Researcher: The target is a LarC family nickel insertion protein from Pseudonocardia.

Target sequence: MLLAALVDAGADLDVVAEHVGRLGVEPMTLRRTLVERHAIGAVKIDVLAPADAEHRTWKGVRALLDAADLPGPVAALAHDAFARLAAAEGRVHRIDPQDVHFHEVGALDALADVVGVASALHLLELDELHASPVALGSGTSRGSHGLIPVPAPATLEILRAAQAPCYAGPSPREMCTPTGAALLAAAVTTWGQLPRMVPRAIGVGAGSRDLAEVPNVVRLVVGDRA

Starting nanobody, numbered sequentially: QWQLVESGGGLVQAGGSLRLSCTASGFTFRDRPTGWYRQTAGNEREWVAFILRNGSEVYADSVEGRFTISRDNAKNTVYLQMNSLKPEDTAVYYCAASAGKSKDPTAGEYWGQGTPVTVSS

Predicted complex (target, then binder):
Amino acid sequence: MLLAALVDAGADLDVVAEHVGRLGVEPMTLRRTLVERHAIGAVKIDVLAPADAEHRTWKGVRALLDAADLPGPVAALAHDAFARLAAAEGRVHRIDPQDVHFHEVGALDALADVVGVASALHLLELDELHASPVALGSGTSRGSHGLIPVPAPATLEILRAAQAPCYAGPSPREMCTPTGAALLAAAVTTWGQLPRMVPRAIGVGAGSRDLAEVPNVVRLVVGDRA
Amino acid sequence: QWQLVESGGGLVQAGGSLRLSCTASGFTFRDRPTGWYRQTAGNEREWVAFILRNGSEVYADSVEGRFTISRDNAKNTVYLQMNSLKPEDTAVYYCAASAGKSKDPTAGEYWGQGTPVTVSS
């Protein structure tokens, strides 16, 4: 959702794809499509890749980021997002973050999402990123160890460590993943209401699920302080 | 016209410390990713430490626990405190900051001229 909103707001997807390709992992294609969610037009970005059977550790992901020759701001943001995810997974499972295996978030699509969002934020050349409180959803979802509560334990731990505001609505489904929470925690400068600004571009990014209850979209407003 | 000026490099023995400084003019460091790269002879530049937009400090694995980045917005200056230096830290250190919309959009970053650091064994 977030990558799609950033691309819809003007981040060059070809440059993003080039940065993601520098990871040197299995071939991935970022497919942009136009979709509707409850009559709201949005961009959807799909990660097209071979079936992901590899479970990467934080140490393994760190090595990929270090070797990728990414712009420093892109590498640093991606590193921080995965470090936050590893720390949260380590707390949840009571293991050293360096030894965390990313079973649920170490897939090729998580690598593409984290590096892709970090690239897109860099390309938009933003000074600040403001976010409203995180909509978490509720209920349960299927994890690598069976059913887990929504929000996932790692999602809550990431938001706790970042002191990020959140709430349980509006869907009985997962609306914020551990990867999504980690990206927001690493990138957001200010939590709260839309700042006083002059809008210049709007991006709408769709998630993979078309939820019956609400449009599953992220809206991004790019502009200048007023 | 913008400028980044690094200082504080030099020769130090292994286990020693140095503090690098980088002062910007023509733009401000506040609220932009700002940090340090280094380049060893015959290699590409590698990122070392950055302060993200939200103030989070991020370090490359090779320097974590030994280096500390900080920023003084009043002085428009970023610092790199380098402790427990090793011969492998020998490099030219470059200050960098993400460029805003009012700057060169094709570069993506402002760069300093570099300050050499040599760590003798």

Modeller: All structures and binding changes here are computed predictions, not observations.

Researcher: The first candidate puts valine in place of the binder's Lys101, a CDR3 residue that grazes target Glu125. Does it gain or lose affinity?

Modeller: It loses a great deal of predicted affinity and cannot be placed reliably on the target. Lysine's charge may suit Glu125, but so faint a contact hardly explains the loss.

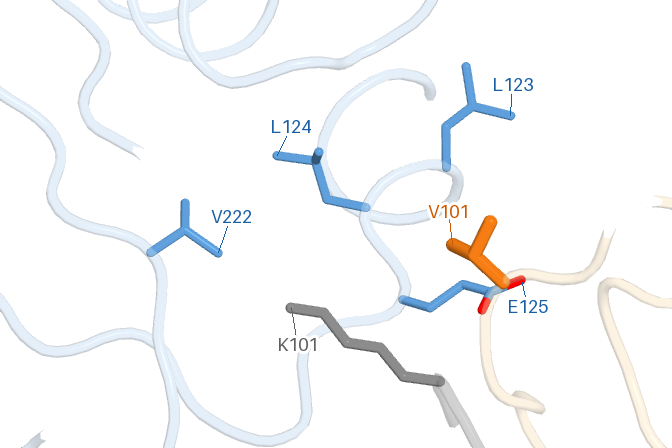
Valine in place of Lys101, overlaid on the parent's pose near target Leu123, Leu124 and Glu125, with the old side chain gray, the new orange and target residues blue. Here and below, any dashes link polar atoms that lie close in one sampled model; only those that persist from model to model count as bonds in the text.

Researcher: In CDR2, Arg53 rests against target Leu126 and hydrogen-bonds to its backbone, while Ser56 bonds to target Arg84. Does glutamine in place of Arg53, with asparagine in place of Ser56, make a poorer binder?

Modeller: No, a roughly equivalent one in the predictions, so the parent sequence stays. Gln53 keeps the backbone bond without the packing. Asn56 bonds to target Asp80 and the Ala186 backbone, while binder Asn54 loses its bond to target Ala185. These exchanges may cancel out.

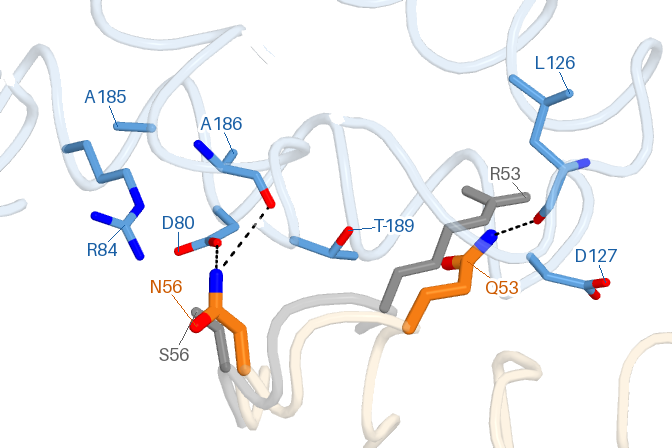
Glutamine in place of Arg53 and asparagine in place of Ser56, with target Asp80, Arg84, Leu126 and Ala186.

Researcher: Binder Asn54 hydrogen-bonds to the target backbone at Ala185 and Ala186 and touches Thr189; binder Ala99 brushes target Glu125. Is binding better or worse with valine in place of Asn54 and lysine in place of Ala99?

Modeller: Far worse, as modelled, with no dependable pose. Valine's side chain cannot form hydrogen bonds, but either substitution could be responsible.

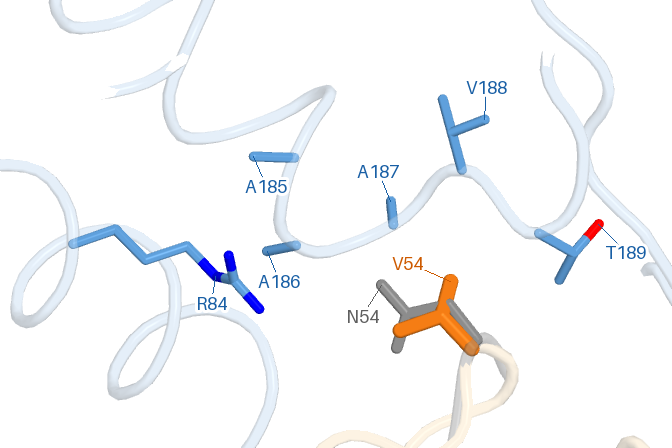
Valine in place of Asn54, with target Ala185, Ala186 and Thr189.

Researcher: True or false: lysine in place of Ser56, the partner of target Arg84, would outperform the parent sequence.

Modeller: False, it is predicted to underperform. Its placement is uncertain, but a long, positive side chain would plausibly repel Arg84.

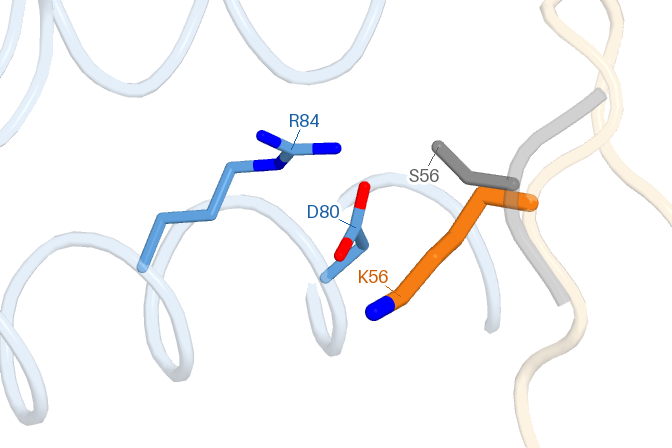
Lysine in place of Ser56, with target Asp80 and Arg84.

Researcher: Does aspartate in place of Asn54, which bonds to the target's Ala185 and Ala186 backbone, raise or lower affinity?

Modeller: Computed affinity falls sharply, and no clear binding arrangement emerges. Asparagine can donate hydrogen bonds to backbone carbonyls. Aspartate cannot, and its negative charge is probably unwelcome beside them.

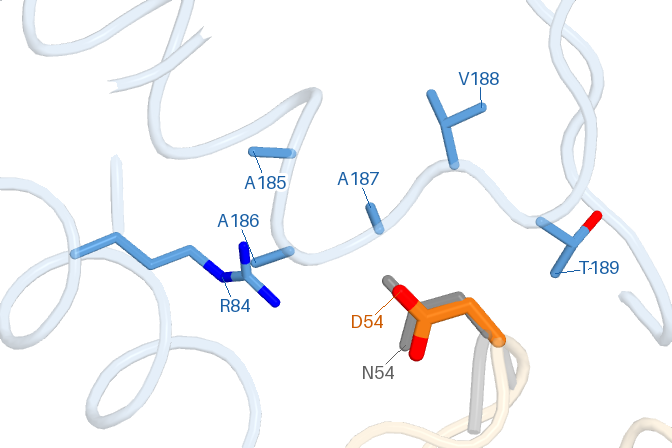
Aspartate in place of Asn54, overlaid on the parent's pose near target Ala185, Ala186 and Thr189.

Researcher: Thr106 in CDR3 has no lasting target contact. Does aspartate in place of Thr106 make a better or worse binder?

Modeller: A far better one, by prediction, and this becomes the parent sequence. Asp106 forms a salt bridge with target Arg22. Binder Pro105 now lies against target Glu18 and makes a backbone hydrogen bond to His19, while binder Lys101 meets target Leu124. The charge pair probably anchors the loop, letting its neighbours engage.

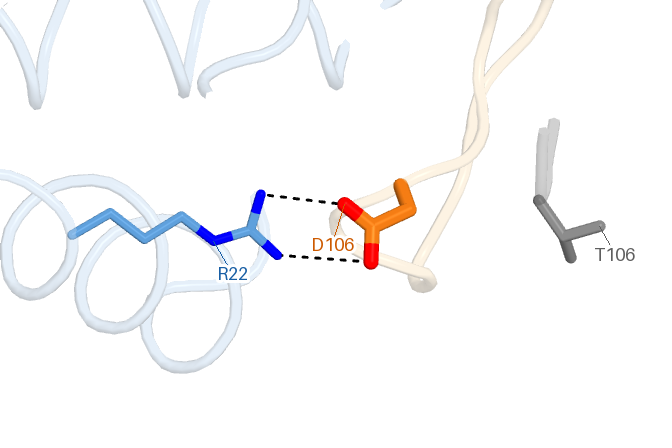
Aspartate in place of Thr106 beside target Arg22, with the earlier binder overlaid on the new pose.

Researcher: Binder Leu52 sits against target Ala76, Leu77 and Asp80, and Pro105 has the contacts just described. Is a candidate with isoleucine in place of Leu52 and arginine in place of Pro105 a poorer binder?

Modeller: Yes, it is expected to be much poorer. Ile52 keeps the same partners, but Arg105 finds no stable ones, and Lys101 leaves target Leu124. Losing proline's rigidity may unsettle CDR3, though isoleucine's different branching could also contribute.

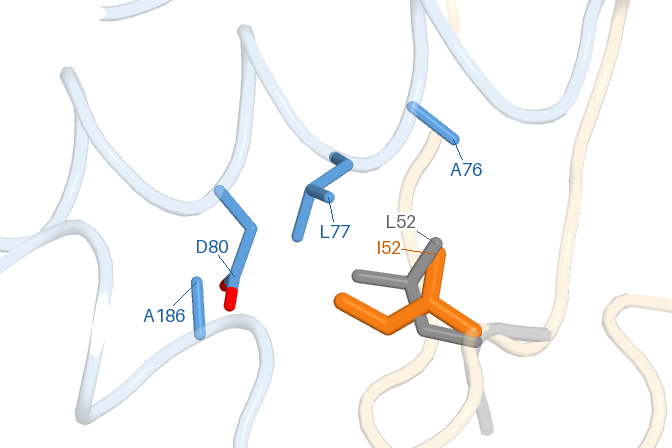
Isoleucine in place of Leu52, with target Ala76, Leu77 and Asp80.

Researcher: True or false: valine in place of Ala107, which skims target His122, would beat the parent sequence.

Modeller: False, modelled binding is weaker. Val107 holds no contact, although binder Arg53 gains packing against target Asp127 and Thr189. A larger, branched residue may hinder the loop's approach.

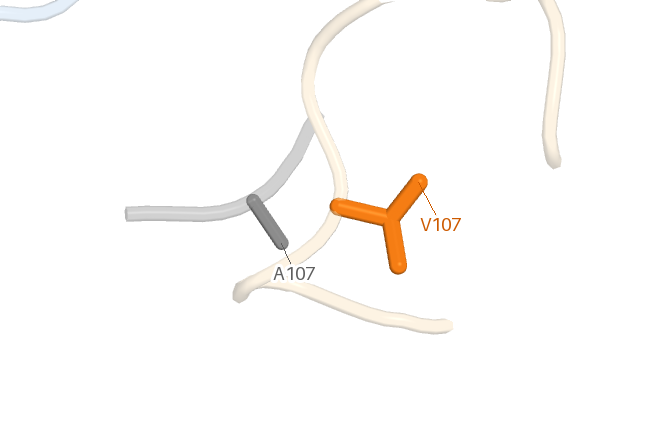
Valine in place of Ala107, with no target residue near enough to draw.

Researcher: Asp31 in CDR1 touches target Asp127, and Asn54 still has its backbone bonds and its contact with target Thr189. Does affinity rise or fall with leucine in place of Asp31 and threonine in place of Asn54?

Modeller: Predicted affinity rises, and both join Asp106 in the parent sequence. Leu31 only brushes target Asp127 and Glu128. Thr54 trades the old contacts for packing against target Ala187, and Lys101 loses target Leu124. Removing a negative charge near two acidic residues may help, as may the new packing, but neither substitution is isolated. Asn54's hydrogen bonds appear dispensable here.

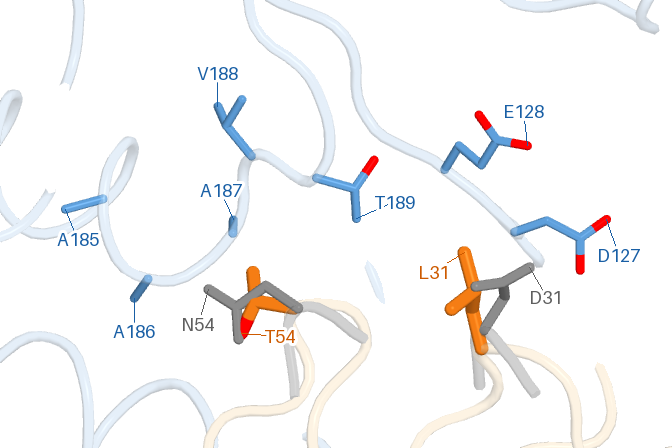
Leucine in place of Asp31 and threonine in place of Asn54, with target Asp127, Glu128 and Ala187.

Researcher: Does asparagine in place of Leu52, which nestles against target Ala76, Leu77 and Asp80, give a poorer binder?

Modeller: Yes, far poorer in the predictions. Asn52 touches Ala76 and hydrogen-bonds to its backbone and to Asp80, and binder Arg53 and Thr54 reach target Thr189. However, the Leu77 contact disappears. The polar bonds apparently cannot replace leucine's hydrophobic fit against this helix.

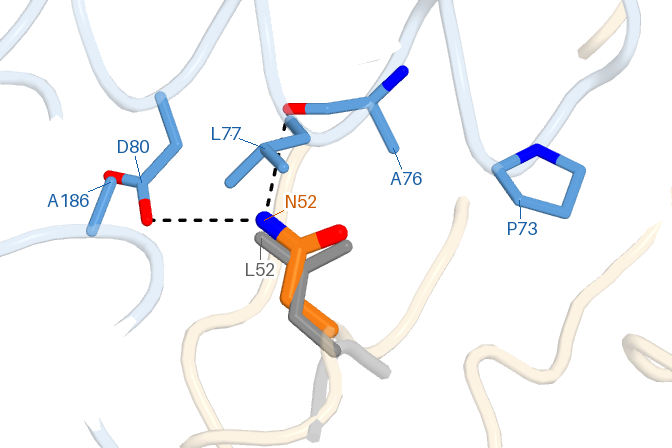
Asparagine in place of Leu52, with target Ala76, Leu77 and Asp80.

Researcher: Is the binder better or worse with glycine in place of Ala107, which lightly touches target His122?

Modeller: Better, as computed, so Gly107 enters the parent sequence. Its backbone hydrogen-bonds to His122, and binder Pro105 gains contact with target Val15. Together with the valine result, this suggests that a small, flexible residue lets the loop settle closer.

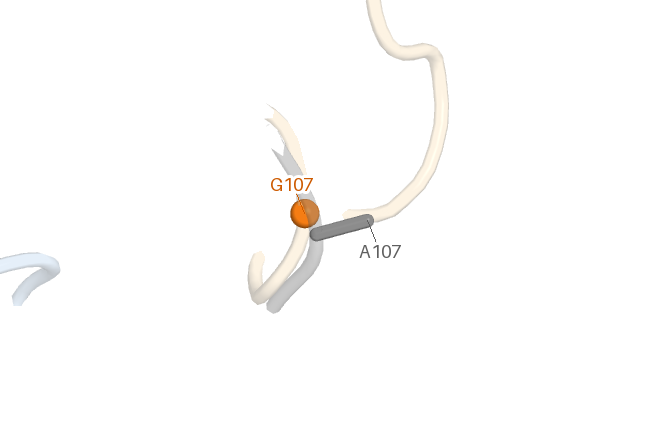
Glycine in place of Ala107, with no target residue near enough to draw.

Researcher: True or false: phenylalanine in place of Tyr59, in marginal contact with target His79, would outperform the parent sequence.

Modeller: False, the prediction is about a tie, and Tyr59 stays. Phenylalanine touches His79 just as lightly, so the hydroxyl seems to add little.

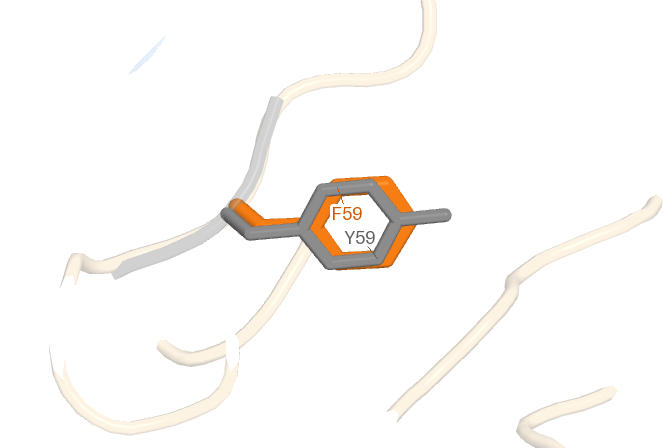
Phenylalanine in place of Tyr59, with no target residue near enough to draw.

Researcher: Binder Arg53 still holds target Leu126, and binder Gly108 grazes target His122. Is affinity gained or lost with proline in place of Arg53 and serine in place of Gly108?

Modeller: The predicted loss is large. Pro53 gives up Leu126 and only skims target Asp127 and Thr189. Ser108 still grazes His122, but Gly107 loses its bond there and Pro105 leaves target Val15. Both loops seem disturbed, so neither substitution alone can be blamed.

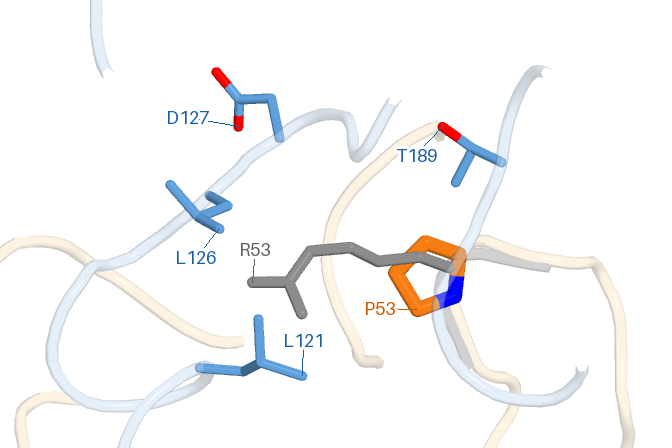
Proline in place of Arg53, with target Leu126, Asp127 and Thr189.

Researcher: Does proline in place of Gly100, which just reaches target Glu125, make a poorer binder?

Modeller: Yes, it is predicted to be poorer. Pro100 keeps the same faint contact, so the contacts do not explain this. Proline may restrict a backbone shape that glycine allows.

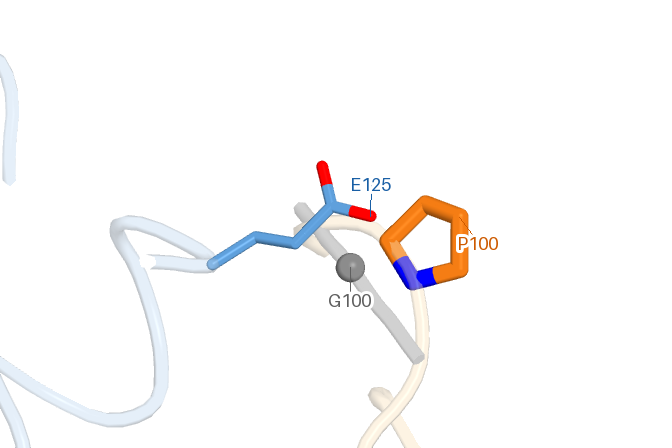
Proline in place of Gly100, with target Glu125.

Researcher: Which candidate ranks best overall?

Modeller: The one carrying Leu31, Thr54, Asp106 and Gly107. It is predicted to bind far better than the start, with a confidently modelled interface.

Its sequence: QWQLVESGGGLVQAGGSLRLSCTASGFTFRLRPTGWYRQTAGNEREWVAFILRTGSEVYADSVEGRFTISRDNAKNTVYLQMNSLKPEDTAVYYCAASAGKSKDPDGGEYWGQGTPVTVSS

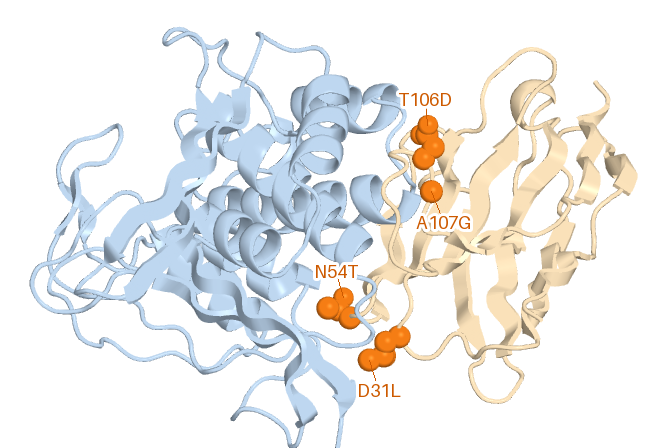
The whole final complex, with the target pale blue, the binder pale orange and side chains that differ from the start as orange spheres.

Researcher: What does this target want from a binder?

Modeller: The predictions favor aromatic and hydrophobic packing along the target's Gly72 to Asp80 helix, supplied by binder Pro33, Tyr37, Trp47, Phe50, Leu52 and Val58, while binder Asp61 and Glu64 pair with target Arg62. Of these, only position 52 is varied, and leucine fares best.

Nearby, they favor a hydrogen-bond donor at binder position 53 for the target's Leu126 backbone, and small, neutral, polar residues at 54 and 56, with Thr54 supported only alongside Leu31. In CDR3, they favor Pro105 against target Val15, Glu18 and His19, an acidic residue at 106 for target Arg22, and glycine at 107 for target His122.

On the binder, they argue against asparagine at 52, negative charge at 54, positive charge at 56, valine at 101 or 107, and proline at 100 and possibly 53.